Antibody mutations against a YARHG domain-containing protein

The binder covers a largely helical surface of a YARHG domain-containing protein from a Gammaproteobacteria bacterium. Acidic, basic and aromatic side chains mingle there, with loops around the edges.

Target sequence: MNIPISVSECEQIGRFHYLLASGHYNGDGQMTAVEKKEFFIDARHWFERAYVYGGSDFSRRYTKICEEHIAELNKKCRPAPALYAVQTNA

Starting antibody Fv: VH: EVQLVESGGGLVQPGKSLKLSCEASGFSFKYYNMHWVRQAPGRGLESVAYINFGGSDIKYADAVKGRFTVSRDNAKNLLFLQMNILKSEDTAMYYCARLTPSSSYWGQGTMVTVSS VL: DIQMTQSPSSLPASLGDRVTINCQASQDIYGFLNWYQQKPGKAPKLLIYYTNYLADGVPSRFSGSGSGRDSSFTISSLESEDIGSYYCQQSYSSPYTFGPGTKLEIK

In silico complex, binder last:
């Protein structure tokens, strides 16, 4: 028997990961950019699931917001030596 | 850098107990759900135990329910697996793993051999 | 617990072949499906997450697809470094469970 997870549950899980990545749960200053990115990736996918199943405007907006956070964190997580090596070899 | 270091494996007789430890570093351990995964020699990966970040949600594989207990100490960045009433089929490499739907970090494993 | 099956159990293939491994969950897992590669003596390495996203540093010859209970993993052109065991793993419900594995061998 396949019972789909509810839109509300998907949104709650997404919100939890989003708040973790954003620092709402105690000590966000201890998370690295890589850790924050991983939580935003998971939040993004749960919000996407909620939007697909329920058409929630909240989840659609937060899917995009998570994508923006991930893109910004990708700039911070990229190793500087790799970028330097590519530039100097070109 | 994420590091997970298991310890406490060894050779034990059937029916005896063993306690595994995993020391975590390089990440915010208290925010992560943690897993024990085992692999018998020449066999596939098998989930053994799960514990959420706060320790309030715990799951076990059917084969170990009632015999194994997972716990964590978030202040010391430690994950534990208490293994009681060990059987020969528990012989495996035991991994401490930090698994999320989008990421995977594993220790080197600690070997448990249950043999007469 | 969500049970995972995987086929084939062993897969001999030639360099340059397109290789496909199939995985099935005992229930819908809503795209929460990962693929791992394991080399002898090493811990598993995540290749694909959320059905079809490549993990950082994973070559583009690896891909995944799927919906509902069914997922597949593909290597578009097999290379010698791809020898090893491959596992699917559902990440929908704890405990996360693994398929029985596929041993990929170069013939």
């Amino acid at each position: 028997m396949n019972i789909p997870i509810s839109v509300s549950e998907c949104e709650q899980i997404g919100r939890f990961h989003y708040l973790l990545a954003s620092g709402h749960y105690n000590g966000d200053g201890q998370m690295t950019a890589v850790e924050k990115k991983e939580f935003f990736i998971d939040a993004r996918h749960w919000f996407e699931r909620a939007y697909v199943y329920g058409g929630s405007d909240f989840s659609r907006r937060y899917t995009k917001i998570c994508e923006e956070h991930i893109a910004e964190l990708n700039k911070k997580c990229r190793p500087a030596p790799a970028l330097y090596a590519v530039q100097t070899n070109a | 850098e994420v590091q997970l270091v298991e310890s406490g494996g060894g050779l034990v007789q059937p029916g005896k107990s063993l306690k595994l430890s995993c020391e975590a570093s390089g990440f915010s351990f208290k925010y992560y759900n943690m897993h024990w995964v085992r692999q018998a020699p020449g066999r596939g990966l098998e989930s053994v135990a799960y514990i959420n970040f706060g320790g309030s949600d715990i799951k076990y594989a059917d084969a170990v329910k009632g015999r194994f207990t997972v716990s964590r100490d978030n202040a010391k960045n430690l994950l534990f697996l208490q293994m009681n009433i060990l059987k020969s089929e528990d012989t495996a490499m035991y991994y401490c793993a930090r698994l999320t739907p989008s990421s995977s970090y594993w220790g080197q494993g600690t070997m448990v051999t249950v043999s007469s | 617990d969500i049970q995972m099956t995987q086929s084939p159990s062993s897969l001999p293939a030639s360099l340059g072949d397109r290789v496909t491994i199939n995985c099935q969950a005992s229930q819908d897992i809503y795209g929460f499906l990962n693929w791992y590669q394991q080399k002898p003596g090493k811990a598993p390495k995540l290749l694909i997450y959320y059905t079809n996203y490549l993990a950082d540093g994973v070559p583009s010859r690896f891909s995944g697809s799927g919906s509902g209970r069914d997922s597949s993993f593909t290597i578009s052109s097999l290379e010698s470094e791809d020898i090893g065991s491959y596992y699917c793993q559902q990440s929908y419900s704890s405990p996360y469970t693994f398929g029985p594995g596929t041993k990929l061998e170069i013939k």

Binder residues are marked HC for heavy chain or LC for light chain and numbered sequentially along each; unmarked residues belong to the target. Each candidate is made from, and compared with, the best design so far, called the parent. All structures and outcomes here come from computation, with nothing measured in an assay.

What does LC Tyr50Phe do in CDR-L2, where the tyrosine hydrogen-bonds to Asp42 and rests against His45?

Prediction: The candidate scores below the parent and has no reliable docked position. Phenylalanine keeps the ring but lacks the hydroxyl, so the bond to Asp42 probably matters.

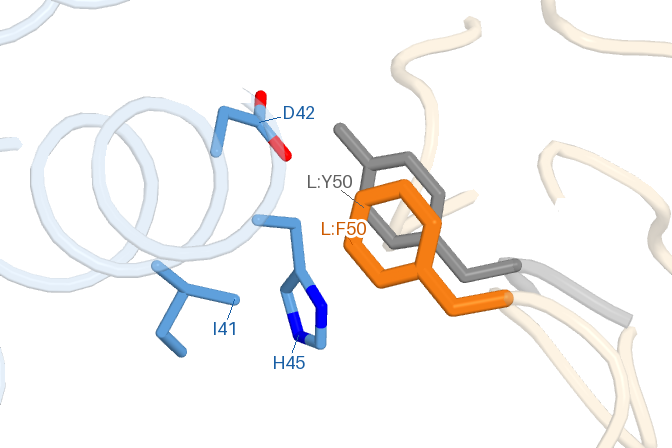
LC Tyr50Phe is shown near Ile41, Asp42 and His45, with the old side chain gray, the new one orange and target residues blue. The close-ups each come from a single predicted structure, whose polar contacts are dashed; some don't hold up in repeat predictions, and the text doesn't count them.

How does LC Phe32Gln fare in CDR-L1, where the ring lies against Trp46 and Arg49?

Prediction: It is predicted to bind much more weakly, and its placement is uncertain. A flexible, neutral amide likely makes a poor substitute for the ring's broad contact in this parent.

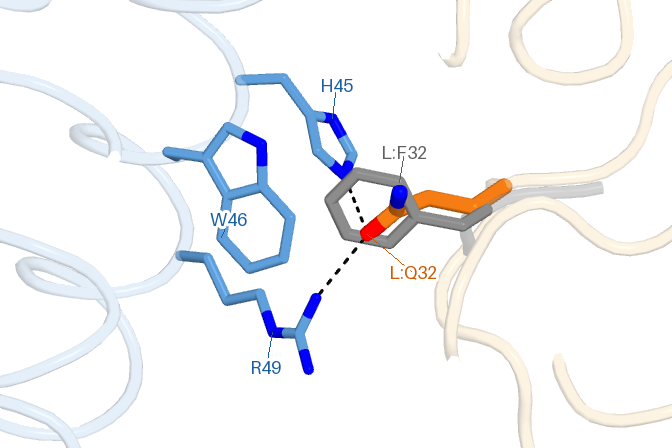
LC Phe32Gln is shown with His45, Trp46 and Arg49.

What about HC Ser28Met in CDR-H1, where serine hydrogen-bonds to Glu35 and the backbone of Gln30?

Prediction: The mutation is computed to be favorable and is carried forward. Methionine gives up those bonds and lies against Gln30. Elsewhere, LC Ser93 gains a hydrogen bond to Asn2, while LC Tyr30 leaves Pro4. The longer, nonpolar side chain may cover this target loop better than serine does.

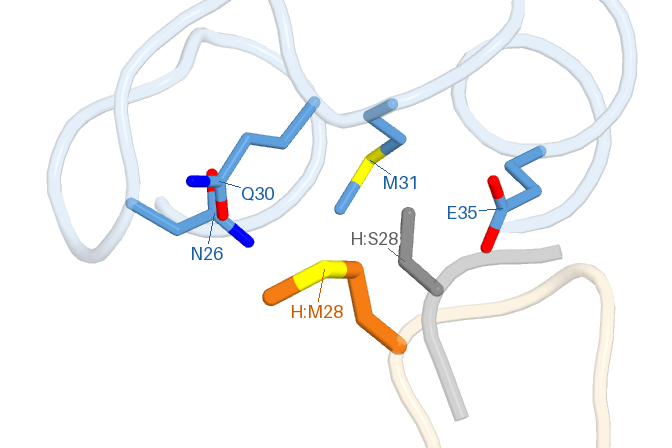
HC Ser28Met is shown among Asn26, Gln30, Met31 and Glu35.

What follows from combining HC Tyr32Thr, LC Asp56Asn and LC Ser93Arg? The tyrosine bonds to Glu35 and touches Phe39, the aspartate forms a salt bridge with Lys37, and the serine bonds to Asn2.

Prediction: This candidate scores far below the parent, with no dependable pose. Losing a ring, neutralizing a paired charge and adding a bulky cation could each contribute, but their effects cannot be separated.

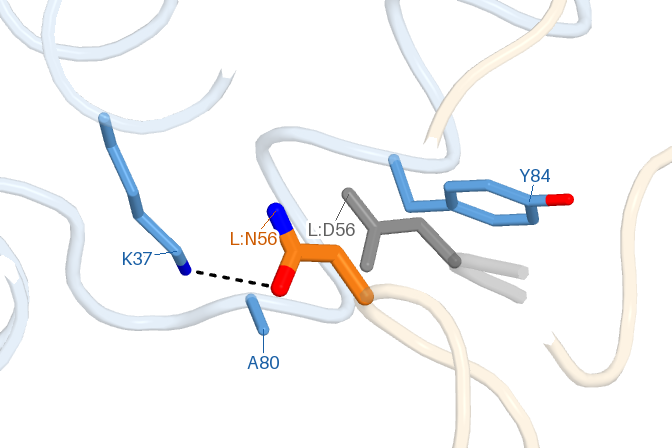
LC Asp56Asn is shown with Lys37, Ala80 and Tyr84.

What happens with LC Phe32Asp, which puts an acid in place of the ring against Trp46 and Arg49?

Prediction: Binding is predicted to be much weaker, and no trustworthy arrangement emerges. Aspartate could pair with Arg49, but as a lone change it apparently fails to repay the lost aromatic contact.

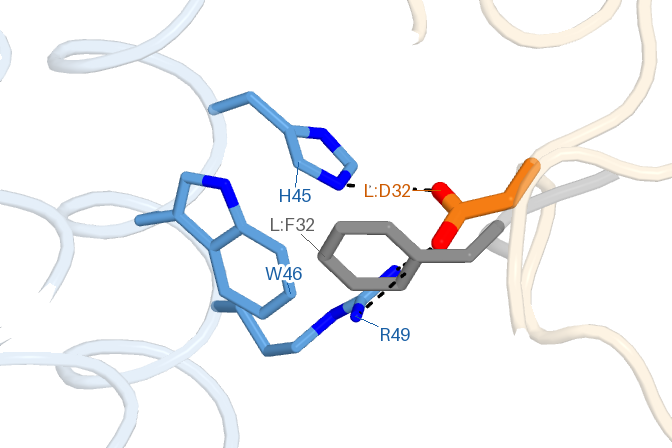
LC Phe32Asp is shown beside His45, Trp46 and Arg49.

How does HC Arg98Asn in CDR-H3 compare, given the arginine's salt bridge with Glu38?

Prediction: The mutation is computed to be strongly unfavorable, leaving the docking unresolved. Asparagine is short and neutral, so it probably lacks the reach and charge that suit Glu38.

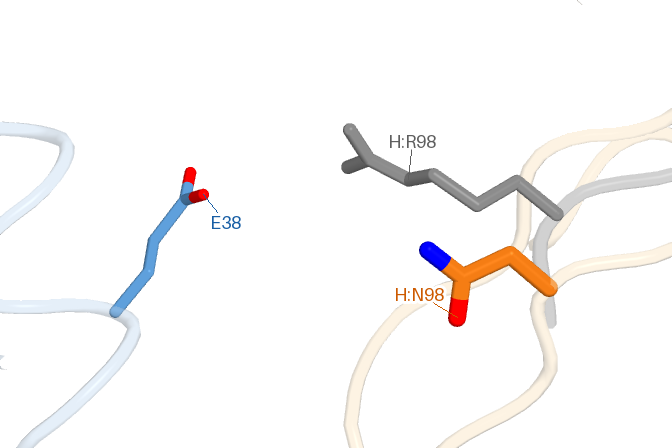
HC Arg98Asn is shown with Glu38.

And if HC Arg98Asn comes with HC Tyr105Phe and LC Phe32Asn? The arginine and tyrosine both engage Glu38, by salt bridge and hydrogen bond respectively, while the phenylalanine meets Trp46 and Arg49.

Prediction: The trio scores far below the parent and cannot be placed with confidence. HC Arg98Asn causes a large drop by itself, so the cost of the other mutations is unknown.

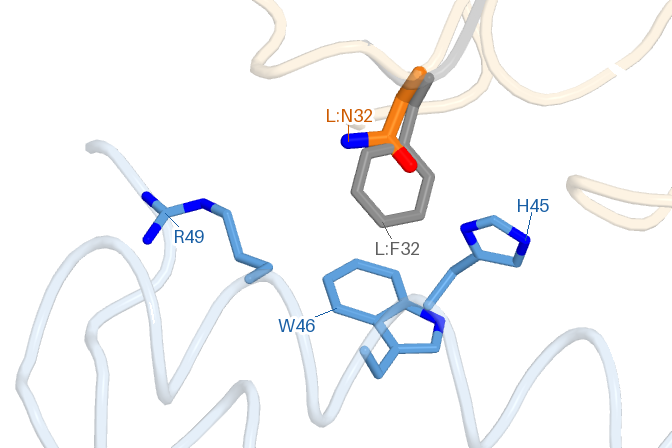
LC Phe32Asn is shown near His45, Trp46 and Arg49, with the variant laid onto the parent's pose.

What comes of HC Met28Lys, LC Phe32Asp and LC Tyr53Arg together? The methionine touches Gln30, the phenylalanine Trp46 and Arg49, and the CDR-L2 tyrosine His45.

Prediction: This candidate is predicted to bind more weakly. In a shifted pose, HC Lys28 pairs with Glu35, bonds to the Gln30 backbone and touches Met31, while LC Asp32 pairs with Arg49. LC Arg53 reaches Glu48 but sits near the like charge of Arg44. That repulsion, plus lost hydrogen bonds from HC Tyr31, HC Tyr32 and HC Thr100, may outweigh the new salt bridges, though no single mutation can be blamed.

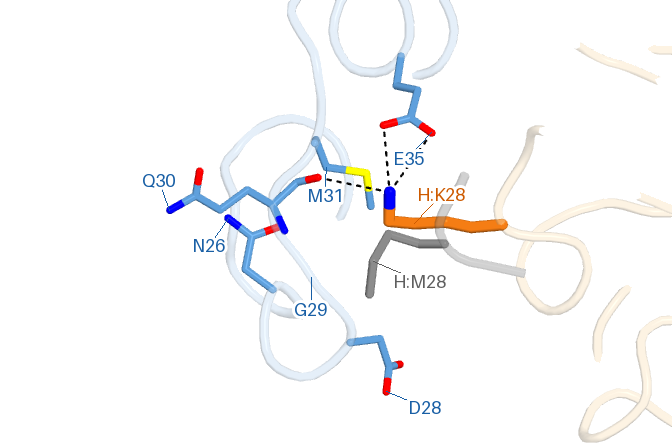
HC Met28Lys is shown with Asn26, Asp28, Gly29, Gln30, Met31 and Glu35.

How do HC Tyr31Phe, HC Thr100Lys and LC Phe32Asp fare as a set? The CDR-H1 tyrosine touches Leu20, Tyr25 and Asn26 and bonds to the Tyr25 backbone. The CDR-H3 threonine bonds to Asp42, and the phenylalanine meets Trp46 and Arg49.

Prediction: The set is predicted to bind more tightly and becomes the parent. HC Phe31 nestles against Leu20, Tyr25 and Met31. HC Lys100 runs along Glu38 and Phe39 and forms a salt bridge with Asp42, while LC Asp32 bonds to His45 and pairs with Arg49. HC Tyr32 and HC Ser103 gain bonds to Glu38, although HC Pro101 and HC Ser102 lose contact with Asp42.

Matching charges on both the acidic and basic patches plausibly helps. The credit belongs to the set, and since LC Phe32Asp alone scores far below its parent, its effect evidently depends on its companions.

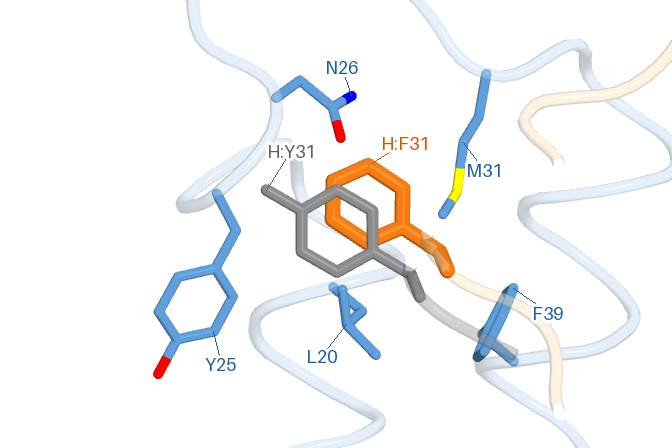
HC Tyr31Phe is shown among Leu20, Tyr25, Asn26, Met31 and Phe39.

What does LC Tyr30Leu do in CDR-L1, where the ring touches Pro4 and Tyr53 and the backbone bonds to Arg49?

Prediction: It scores about level with the parent, which stays. Leucine keeps the backbone bond and leans on Arg49 instead, while LC Tyr92 loses its contacts with Ile5. The new packing may offset the losses, suggesting that a ring is optional here.

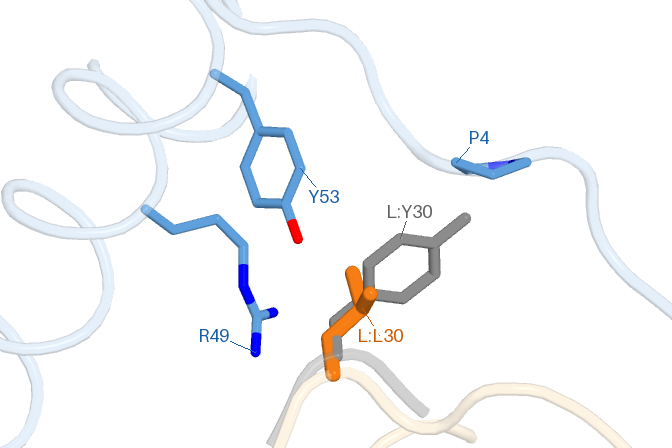
LC Tyr30Leu is shown with Pro4, Arg49 and Tyr53.

What is the effect of HC Phe27Tyr, at a CDR-H1 position that only grazes Glu35?

Prediction: Computed binding is essentially unchanged, and the mutation is not kept. Tyrosine is just as marginal a contact, its hydroxyl apparently finding no steady partner on the target.

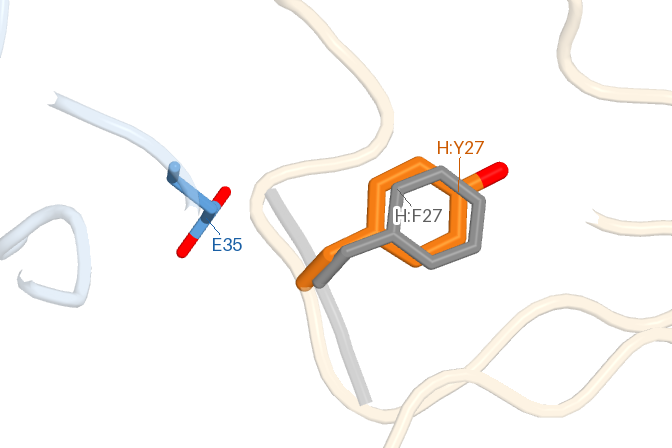
HC Phe27Tyr is shown near Glu35.

What about the reversion HC Phe31Tyr, on the ring that sits against Leu20, Tyr25 and Met31?

Prediction: The candidate is computed to be on a par with the parent, so phenylalanine remains. Tyrosine keeps the packing and restores the bond to the Tyr25 backbone. Either ring seems to serve, which suggests that the earlier set's gain owes more to HC Lys100, alone or together with LC Asp32.

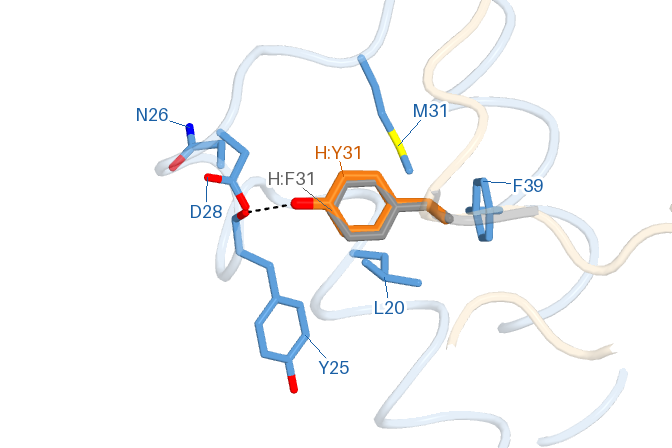
HC Phe31Tyr is shown with Leu20, Tyr25, Asn26, Asp28, Met31 and Phe39.

How does HC Ser102Asp fare in CDR-H3, where serine sits against Ile41?

Prediction: Much weaker binding is predicted, with no settled pose. A carboxylate is probably ill-suited to a spot beside nonpolar Ile41 and near the negative charge of Glu38.

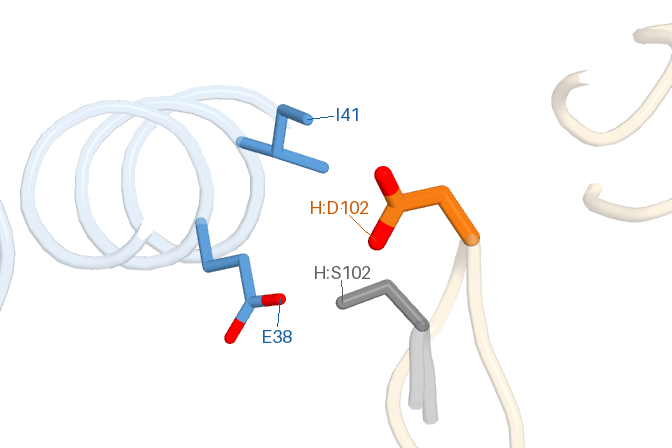
HC Ser102Asp is shown beside Glu38 and Ile41.

What does LC Gly31Asn do at a CDR-L1 position with no consistent target contact?

Prediction: This candidate scores above the parent and replaces it. Asparagine hydrogen-bonds to Arg49, and as the pose shifts, LC Tyr30 trades its backbone bond to that arginine for packing against it. The amide likely helps by giving Arg49 a side-chain partner beside LC Asp32.

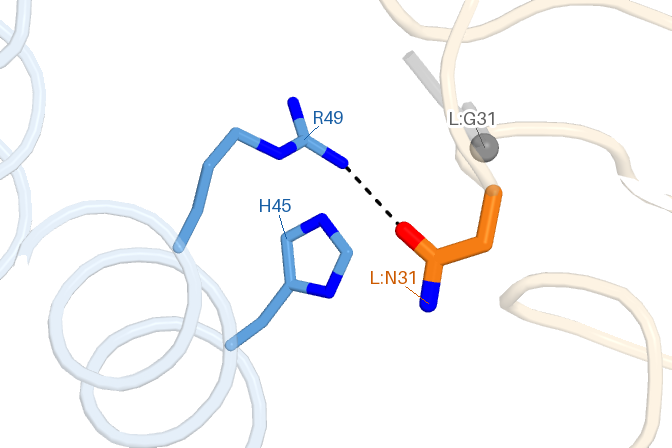
LC Gly31Asn is shown with His45 and Arg49.

What happens with HC Arg98Lys, at the salt bridge to Glu38?

Prediction: The computed effect is neutral, and arginine is retained. Lysine keeps the salt bridge in a shifted pose, where HC Phe27 meets Glu35 and LC Gln27 loses a bond to Asn2. Set beside the asparagine result, this suggests that a long, positive side chain is what counts.

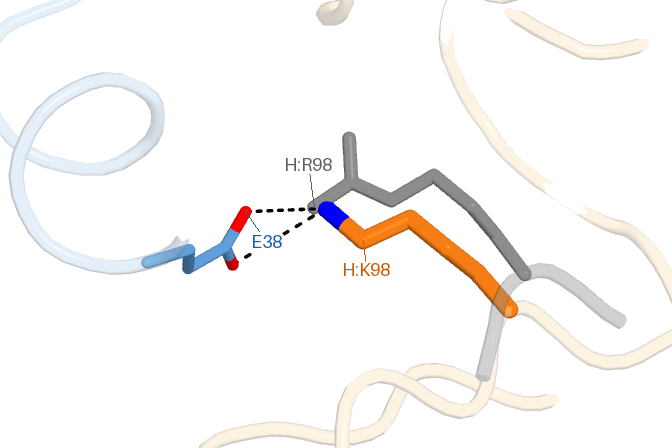
HC Arg98Lys is shown with Glu38.

How does HC Lys30Arg compare, when this CDR-H1 lysine has no lasting contact with the target?

Prediction: It scores much like the parent and is not adopted. The pose moves and arginine bonds to the Asn26 backbone, but a peripheral hydrogen bond may offer little over contact with water.

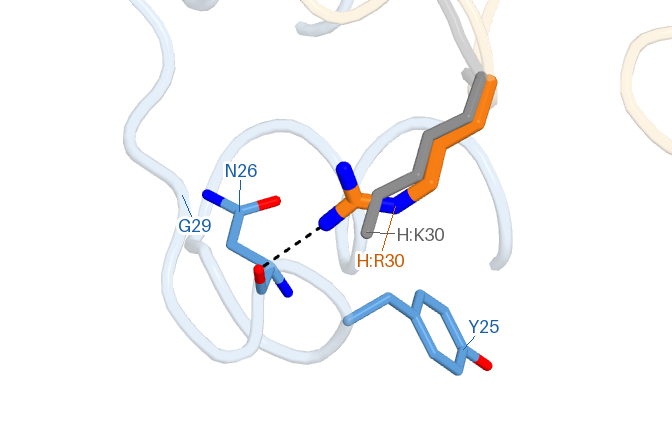
HC Lys30Arg is shown near Tyr25, Asn26 and Gly29.

What follows from HC Phe53Pro in CDR-H2, where the ring touches Phe16?

Prediction: Binding is expected to stay about the same, so the parent stands. Proline makes no steady target contact, implying that the aromatic pairing contributes little.

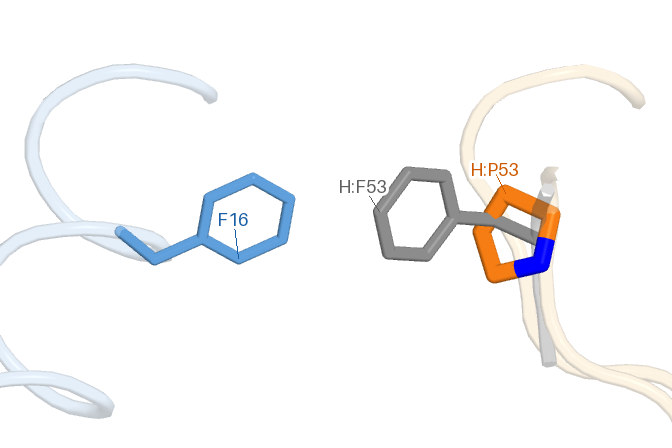
HC Phe53Pro is shown with Phe16.

The best design overall is the candidate that adds LC Gly31Asn to the inherited HC Ser28Met, HC Tyr31Phe, HC Thr100Lys and LC Phe32Asp. It scores far above the starting antibody, and its interface is modelled with confidence.

Final sequence: VH: EVQLVESGGGLVQPGKSLKLSCEASGFMFKFYNMHWVRQAPGRGLESVAYINFGGSDIKYADAVKGRFTVSRDNAKNLLFLQMNILKSEDTAMYYCARLKPSSSYWGQGTMVTVSS VL: DIQMTQSPSSLPASLGDRVTINCQASQDIYNDLNWYQQKPGKAPKLLIYYTNYLADGVPSRFSGSGSGRDSSFTISSLESEDIGSYYCQQSYSSPYTFGPGTKLEIK

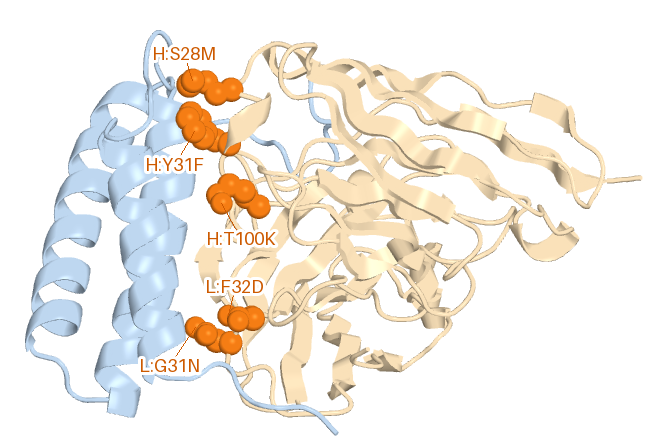
The whole final complex is shown with the target pale blue, the binder pale orange and side chains that differ from the start as orange spheres.

So what does this target want from a binder? On its acidic patch, the predictions favor long, positive side chains: arginine or lysine at HC 98 for Glu38, and lysine at HC 100 for Asp42. They also favor keeping the hydroxyl of LC Tyr50 for Asp42. Around Arg49 they favor asparagine at LC 31, with aspartate at LC 32 supported only as part of the set containing HC Lys100.

Along the loop from Tyr25 to Met31, the predictions favor methionine at HC 28 and accept either phenylalanine or tyrosine at HC 31. HC Tyr32 against Glu35 and Phe39, and LC Asp56 against Lys37, seem worth preserving, though neither is tested alone. HC 27, HC 30, HC 53 and LC 30 tolerate the substitutions tried.

The predictions argue against an acid at HC 102, a short neutral residue at HC 98, and replacing the LC Phe32 ring with a polar side chain as a lone change. More tentatively, they disfavor a positive charge at LC 53, close to Arg44.